Changing an antibody's interface with a PqqD family protein

An aspartate on a strand of the target, a PqqD family protein from Bacillota, hydrogen-bonds to the backbone of an antibody's CDR-L3. To one side, CDR-L1 reaches a target helix; to the other, heavy-chain loops cover an aromatic patch. Every structure here, and every gain, loss or lack of effect, is computed rather than measured.

Target sequence: MYKLNEEKMFYDIADGQAIVINFVTGMYYGASALGSMVLDALMQGKAPKQIVDLIKNNEGCVVDIDQRVERFIAALTEKEIFISDDQPYSQESMGDFVVVDGDYSLELNEFAEVQDLLLADPVHDVEADMGWPRLKEED

Starting antibody Fv: VH: EVQLVESGGGLVQPGGSLRLSCAASGYTFSSSILHWVRQAPGKGLEWIGGIFPGIGTTIFSPKFKGRFTISADTSKNTAYLQMNSLRAEDTAVYYCARVPGPNNSGYWGQGTLVTVSS VL: DIQMTQSPSSLSASVGDRVTITCRASSSLSSIRVHWYQQKPGKAPKLLIYSNSNLQSGVPSRFSGSRSGTDFTLTISSLQPEDFATYYCQQGMVILTFGQGTKVEIK

Structure prediction before any mutation:
């Protein structure tokens, strides 16, 4: 089972995205929307095969998703974010993974600043096209 | 009993500086993230940043990065918020806080008022 | 500035009413944990509910929290005179996100 390297890493969810901070170095790690779902599943002790199967439930899933998940987990272990142990994987069910806009990207990104991590998410760029201050939605 | 006590608030002119203190007791100070949160009159809660006191690593809201600094002195169980180049919109009650997490209960200080006015 | 979408921004209610306040997350990640605070004028926020549905010690059982998908709800089953206050949701442990608040007023 993969588990968070809690001696160096802290897992959080910010603006609906999974993030990891190395609290020794101050570096942040983020990923795509799908990458956030994979990170969250790993935090819950899910096996890589279970994760791949959840993603494959999407129509039109890319044929190399197994390899993408494997590379993503390898990147996490290379950065010492996750470490493996002898604990069995969790058998608890998860909700379905929903892939937005056919985006199957699973690259791990490293940032020195929170603002850079937040700006890397293209899903929220509609307001950026206007370039002006925005009013908050009223209830 | 956990206590967080802010101090150092007051009246300051625009462009001035002020250092707030948060004295902590009743828990292991170095083992828990400590946050600064502010609230302008009649407004909501706004996160400024936090510190891992045992190692000194700080985390900032993008809005405050570069304007404010956070530090801690583990020998005094005290965190600090250094505020520079203050503006009228920085007028607020400033809280130090712990939020719920693994092995942590949530806890807030009483707040200290900072007024930026000429 | 990161915020939870909290609704309504205010409501008017009578003693004995059932009140619901909602915060919406921007994703359906299962590990999202939302906390609820009550704040009275001139006071610090007071924790009511932590990690979606856990009642903080010393908080009356008329307060409850729940989750449905991306919606996190604070419920007051029978509003009491001391419950007229502003309520905030909050998410995160390292990067904190607050809702904009809901003011509960006497009708």
């Amino acid at each position: 089972m993969y588990k968070l390297n809690e001696e160096k890493m802290f897992y959080d969810i910010a603006d609906g995205q999974a993030i990891v901070i190395n609290f020794v170095t101050g570096m942040y790690y983020g990923a795509s929307a799908l990458g956030s779902m994979v990170l969250d599943a790993l935090m819950q002790g899910k096996a890589p095969k279970q994760i791949v199967d959840l993603i494959k439930n999407n129509e039109g899933c890319v044929v190399d998703i197994d390899q993408r998940v494997e590379r993503f987990i390898a990147a996490l272990t290379e950065k010492e974010i996750f470490i493996s142990d002898d604990q069995p994987y969790s058998q608890e069910s998860m909700g379905d993974f929903v892939v937005v806009d056919g985006d199957y990207s699973l690259e791990l990104n490293e940032f020195a600043e929170v603002q850079d991590l937040l700006l890397a998410d293209p899903v929220h760029d509609v307001e950026a096209d206007m370039g002006w201050p925005r009013l908050k939605e009223e209830d | 009993e956990v206590q967080l006590v802010e101090s150092g608030g007051g009246l300051v002119q625009p462009g001035g500086s002020l250092r707030l203190s948060c004295a902590a007791s009743g828990y292991t100070f170095s083992s828990s993230i400590l946050h600064w949160v502010r609230q302008a009159p009649g407004k909501g809660l706004e996160w400024i940043g936090g510190i891992f006191p045992g190692i000194g690593t700080t985390i900032f809201s993008p809005k405050f990065k570069g304007r404010f600094t956070i530090s801690a002195d583990t020998s005094k169980n005290t965190a600090y918020l250094q505020m520079n180049s203050l503006r009228a919109e920085d007028t607020a009650v400033y809280y130090c806080a712990r939020v719920p997490g693994p092995n942590n209960s949530g806890y807030w200080g009483q707040g200290t008022l900072v007024t930026v006015s000429s | 500035d990161i915020q939870m979408t909290q609704s309504p921004s205010s409501l008017s209610a009578s003693v004995g009413d059932r009140v619901t306040i909602t915060c919406r997350a921007s994703s359906s990640l299962s590990s999202i944990r939302v906390h609820w605070y009550q704040q009275k004028p001139g006071k610090a926020p007071k924790l009511l509910i932590y990690s979606n549905s856990n009642l903080q010690s010393g908080v009356p059982s008329r307060f409850s929290g729940s989750r449905s998908g991306t919606d996190f709800t604070l419920t007051i089953s029978s509003l009491q005179p001391e419950d007229f206050a502003t309520y905030y949701c909050q998410q995160g442990m390292v990067i904190l996100t607050f809702g904009q608040g809901t003011k509960v007023e006497i009708k």

That aspartate is D12. Numbering runs sequentially along each chain. Antibody residues are marked heavy-chain or light-chain, and unmarked residues belong to the target. Each mutant is made from the parent, the best design so far.

1. What happens with heavy-chain I33->L and light-chain S30->M? Predicted affinity rises, and this mutant becomes the parent. The methionine gives up the serine's side-chain hydrogen bonds to D40 and Q44, keeps the backbone bond to D40, and lies against Q44 and M94. The leucine lacks the isoleucine's steady contact with F10. As the antibody shifts, light-chain S31 gains a hydrogen bond to Q44. The new packing may outweigh the losses, but neither change is tested alone.

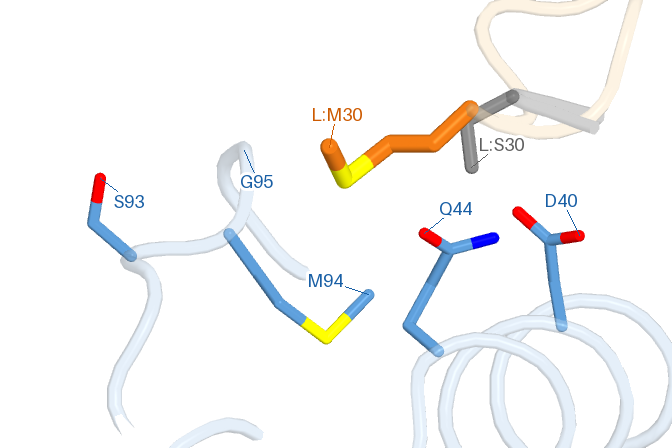
Light-chain S30->M near D40, Q44 and M94, with the old side chain gray, the new one orange and target residues blue. Here and below, any dashes link polar atoms that lie close in one sampled model; the description keeps to bonds found in a majority of the models.

2. How does heavy-chain T57->W in CDR-H2 fare? The calculation favors it, and it is carried forward. The threonine touches F23 and hydrogen-bonds to its backbone. Tryptophan loses that bond but, in a shifted pose, spreads across F10, I21, F23 and Y28. A broad ring probably suits this hydrophobic patch better than a small polar group.

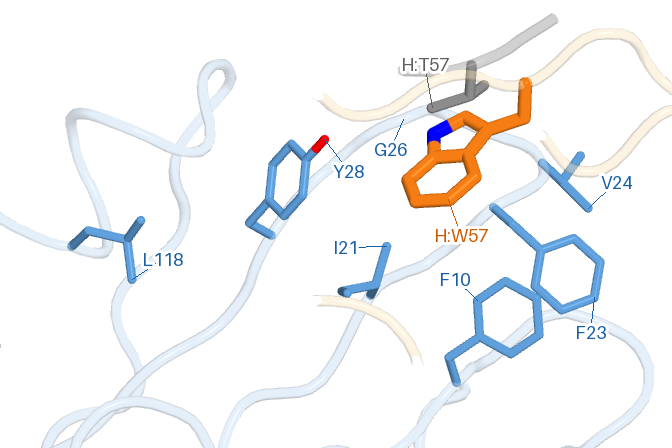
Heavy-chain T57->W with F10, I21, F23 and Y28.

3. What follows from heavy-chain F52->V with light-chain G92->R? Predicted affinity falls steeply. In the parent, the phenylalanine rests on F10 and F23, while the glycine grazes D12 and I13. The mutant cannot be placed reliably, so lost aromatic packing and a crowded CDR-L3 are only possible explanations.

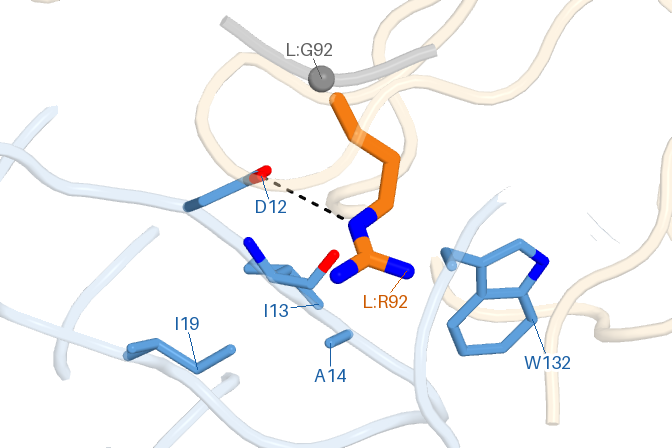
Light-chain G92->R beside D12, I13 and A14.

4. How does CDR-L1 respond to light-chain S27->D and light-chain I32->F? The pair is strongly disfavored. The serine sits against G16 and hydrogen-bonds to its backbone, and the isoleucine contacts I13. No dependable complex emerges for the mutant. Aspartate lacks serine's hydroxyl donor and phenylalanine needs more room, so either could be responsible.

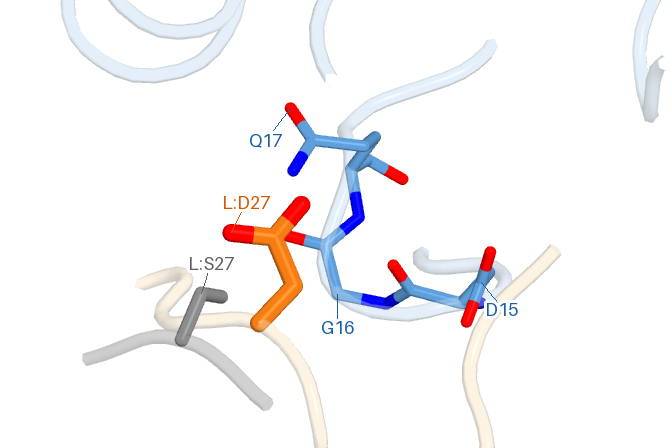
Light-chain S27->D with D15, G16 and Q17.

5. What about light-chain S31->T together with light-chain V94->R? There is a large fall in predicted affinity, and the binding arrangement becomes uncertain. The parent's serine touches I13 and hydrogen-bonds to D40 and Q44; its valine nestles against F10, D12 and I21. Arginine might seem a partner for D12, but the neighboring hydrophobic residues may suit it poorly. Threonine's extra methyl could also interfere.

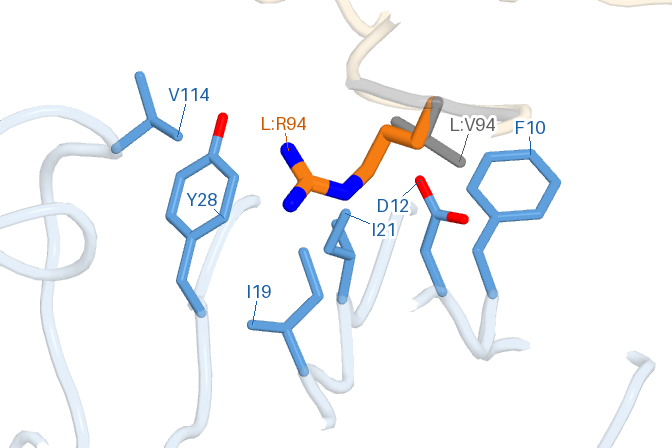
Light-chain V94->R among F10, D12 and I21.

6. Where do light-chain S27->T and light-chain L29->Q lead? Predicted affinity falls sharply. The leucine lies between strand and helix, contacting I13, Q17, A18, S36, M37 and D40. The mutant docks differently: glutamine meets F10 and hydrogen-bonds to the Y11 backbone, while threonine has no lasting contact with G16 or any other target residue. This suggests the loss of a hydrophobic anchor.

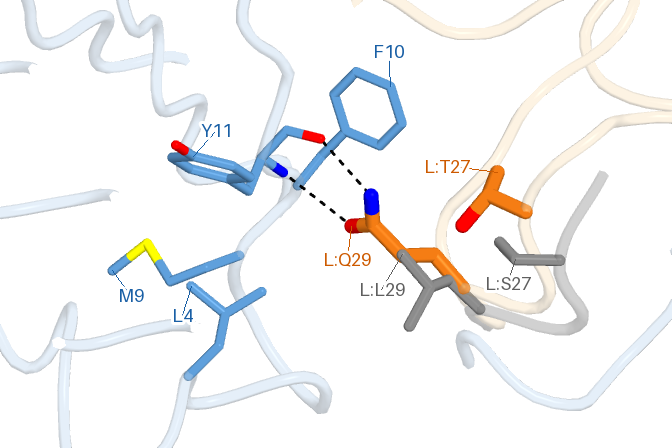
Light-chain L29->Q and light-chain S27->T with M9, F10 and Y11.

7. What do light-chain S27->R and light-chain L29->T do at the same positions? They are heavily disfavored by the calculation. With no trustworthy pose, the reasons are inferred from the parent: arginine may be too long for the serine's place against G16, and threonine too short and polar to fill the leucine's.

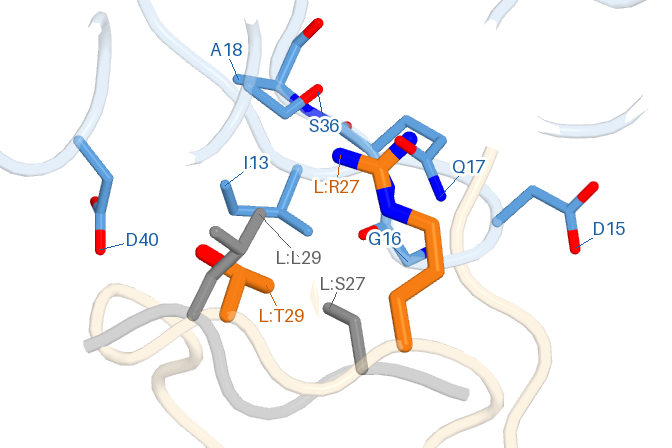
Light-chain L29->T and light-chain S27->R with I13, G16, S36 and D40.

8. What comes of the reversal heavy-chain L33->I, paired with light-chain S31->T? Predicted affinity falls far below the parent's, and no reliable pose remains. In the current parent, the leucine does contact F10. Since isoleucine is compatible with the starting complex, suspicion rests on threonine, whose methyl might disturb the bonds to D40 and Q44. That change is not isolated, however.

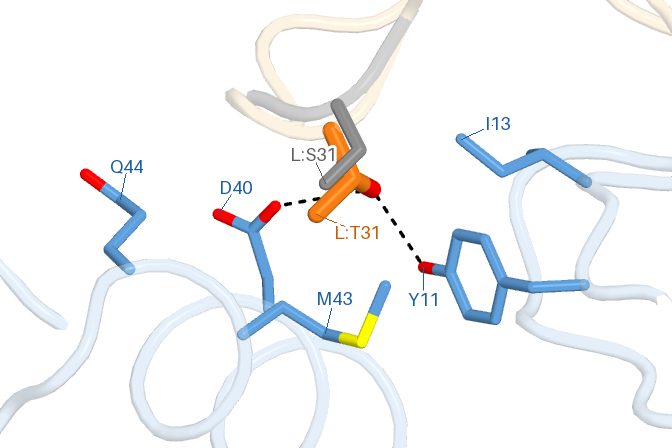
Light-chain S31->T near I13, D40 and Q44.

9. How do heavy-chain I55->L and light-chain S27->E compare with the parent? The calculation strongly disfavors them and settles on no clear complex. The isoleucine had rested on F23, and leucine branches differently. Glutamate removes the hydroxyl that bonds to the G16 backbone and may bring negative charge near D15.

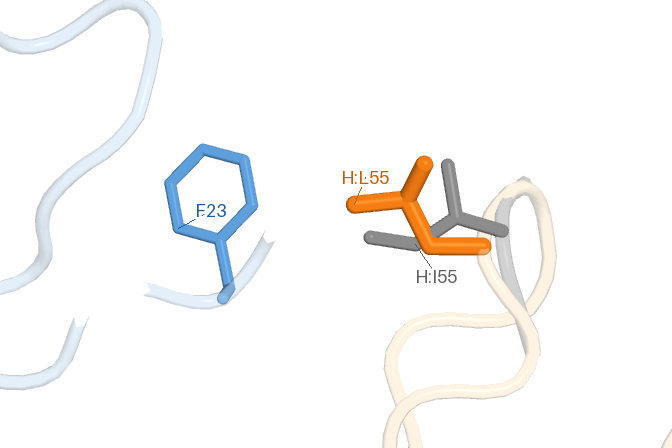
Heavy-chain I55->L beside F23.

10. What is the effect of light-chain G92->E? It brings a large fall in predicted affinity. Where glycine only brushes D12 and I13, glutamate presses against both, its carboxylate close to that of D12, and the antibody moves. Crowding and repulsion are both plausible costs.

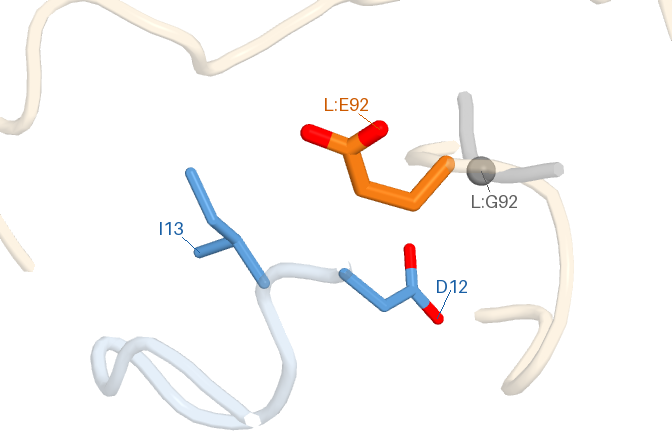
Light-chain G92->E with D12 and I13.

11. What if heavy-chain L33->W accompanies light-chain Q91->L? This mutant is heavily disfavored. Tryptophan retains contact with F10. The new leucine cannot make glutamine's hydrogen bond to the I13 backbone and merely skims I13, A14 and D15. The shifted pose also separates heavy-chain F52 from F23 and heavy-chain I59 from Y28, and breaks the salt bridge between heavy-chain K65 and E113. The cost therefore seems spread across the interface.

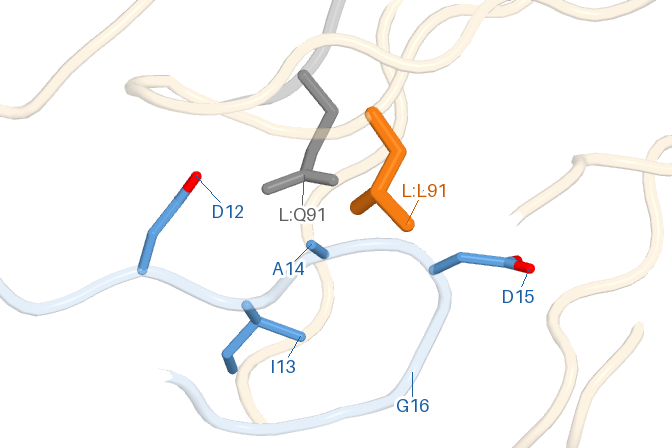
Light-chain Q91->L near I13, A14 and D15.

12. How does heavy-chain T58->I with light-chain V94->A turn out? Predicted affinity falls. Alanine preserves the backbone bond to D12 but loses valine's packing against F10, D12 and I21. The heavy-chain position stays peripheral, grazing Y28 and now G131. The pose shifts and heavy-chain W57 gains a hydrogen bond to Y28, apparently too little to compensate.

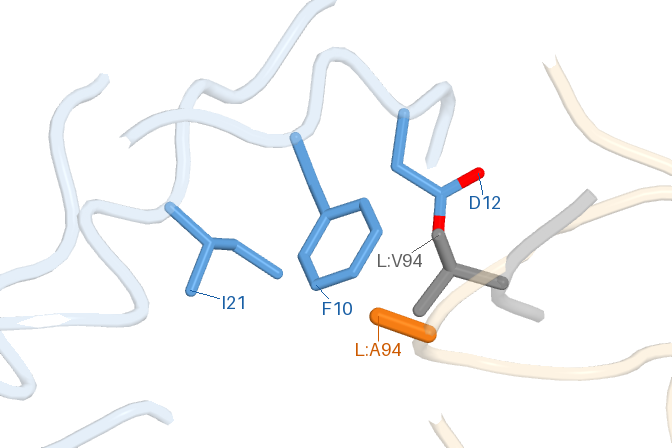
Light-chain V94->A with F10, D12 and I21.

13. What results from heavy-chain I55->R and light-chain S31->K? The calculation disfavors them by a wide margin. Arginine trades packing on F23 for a hydrogen bond to the V24 backbone. Lysine keeps the backbone bond to D40 but forms no salt bridge, lying against M43 and Q44 without serine's side-chain hydrogen bonds. The antibody shifts, parting heavy-chain W57 from F10, heavy-chain I59 from Y28 and heavy-chain K65 from E113, which probably adds to the cost.

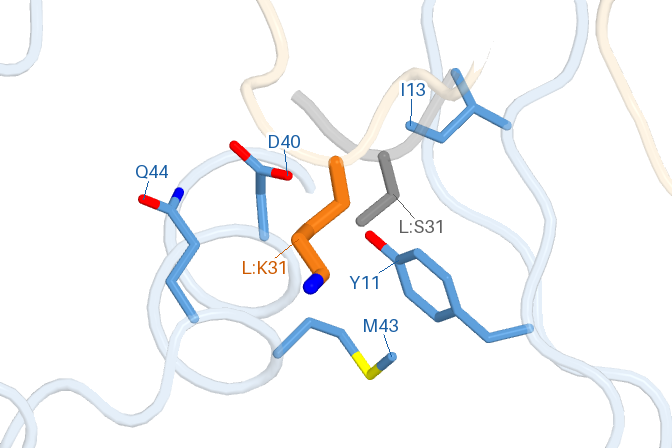
Light-chain S31->K beside D40, M43 and Q44.

14. How does CDR-L3 take light-chain V94->M and light-chain I95->N? Predicted affinity falls steeply, leaving the pose unresolved. Both parent residues bond to D12 through their backbones, with valine covering F10 and I21, and isoleucine A14 and I19. A flexible methionine and a polar asparagine may hold this segment less well than branched hydrophobic side chains.

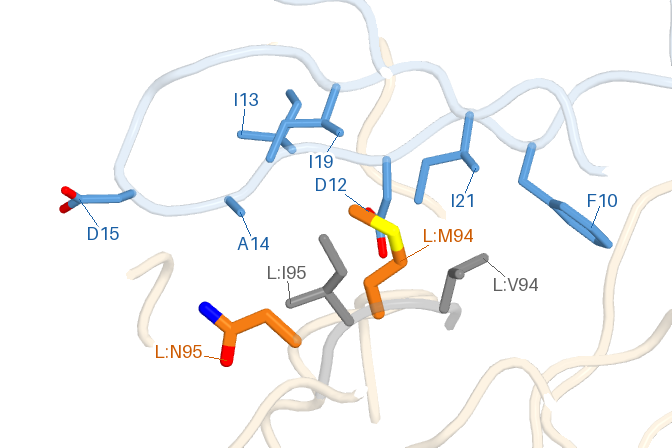
Light-chain V94->M and light-chain I95->N with F10, D12, A14, I19 and I21.

15. What does light-chain G92->R do by itself? It is strongly disfavored, with no credible complex, so it could alone account for the third mutant's result. Side chains of either charge fare poorly where glycine brushes D12 and I13, which suggests limited space or a need for glycine's backbone flexibility.

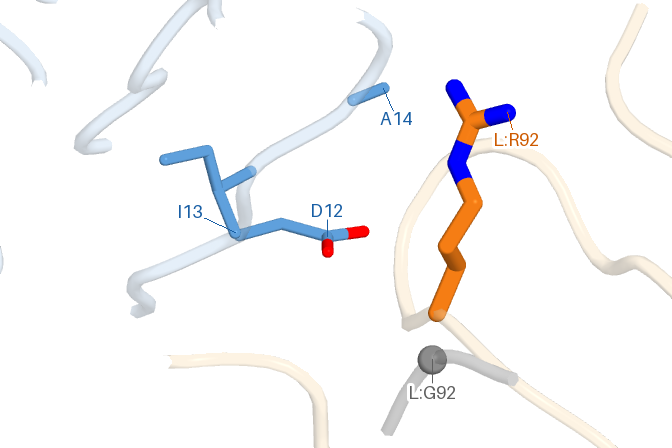
Light-chain G92->R with D12, I13 and A14.

16. What happens when heavy-chain F52->Y joins light-chain M93->D? Predicted affinity rises, and both changes are kept. Tyrosine maintains the aromatic contacts with F10 and F23. Aspartate retains methionine's backbone bond to D12 but puts a like charge nearby. These contacts do not explain the gain, and neither change can be credited separately.

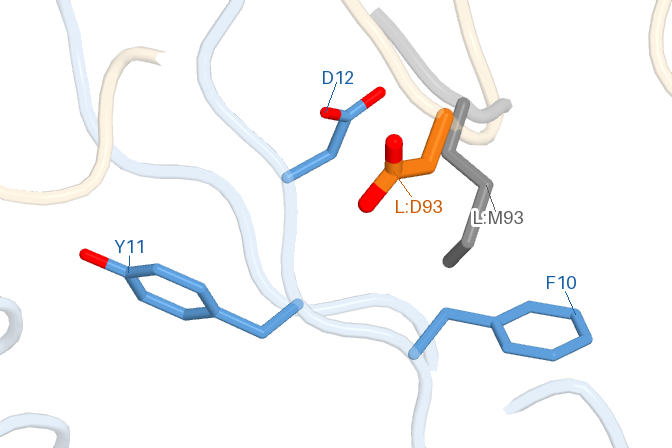
Light-chain M93->D near F10, Y11 and D12.

This mutant is the best design overall, with a confidently modelled interface and predicted affinity far above the start. It carries heavy-chain I33->L, F52->Y and T57->W, and light-chain S30->M and M93->D.

Final sequence: VH: EVQLVESGGGLVQPGGSLRLSCAASGYTFSSSLLHWVRQAPGKGLEWIGGIYPGIGWTIFSPKFKGRFTISADTSKNTAYLQMNSLRAEDTAVYYCARVPGPNNSGYWGQGTLVTVSS VL: DIQMTQSPSSLSASVGDRVTITCRASSSLMSIRVHWYQQKPGKAPKLLIYSNSNLQSGVPSRFSGSRSGTDFTLTISSLQPEDFATYYCQQGDVILTFGQGTKVEIK

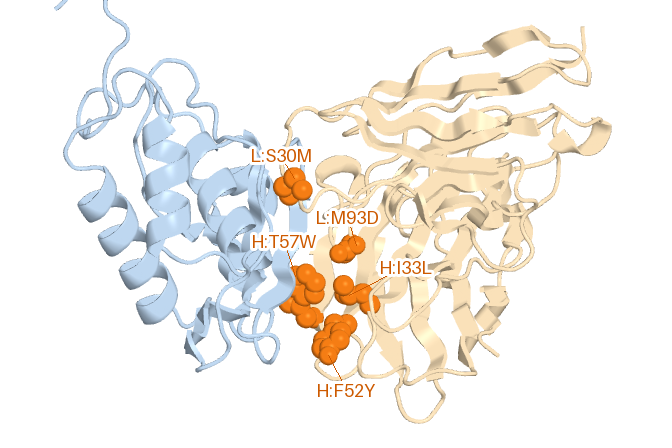
The whole final complex, with the target pale blue, the antibody pale orange and side chains that differ from the start as orange spheres.

Against this target, the predictions favor hydrophobic cover for F10, I21, F23 and Y28. The clearest evidence is for tryptophan at heavy-chain 57, accompanied by an aromatic ring at heavy-chain 52 and aliphatic residues at heavy-chain 33, 55 and 59.

In CDR-L1, the favored designs set light-chain L29 between strand and helix and lay light-chain M30 against Q44 and the target's M94. They keep small hydroxyl side chains at light-chain S27, for the G16 backbone, and light-chain S31, for D40 and Q44. In CDR-L3, they retain light-chain Q91 for the I13 backbone, glycine at light-chain 92, and branched hydrophobic residues at light-chain 94 and 95, while the backbone of light-chain 93 to 95 holds D12.

The calculations argue against large charged residues at light-chain 92. With less certainty, because the changes come in pairs, they also disfavor enlarging those serines, shrinking light-chain V94, or replacing the hydrophobic anchors with polar side chains.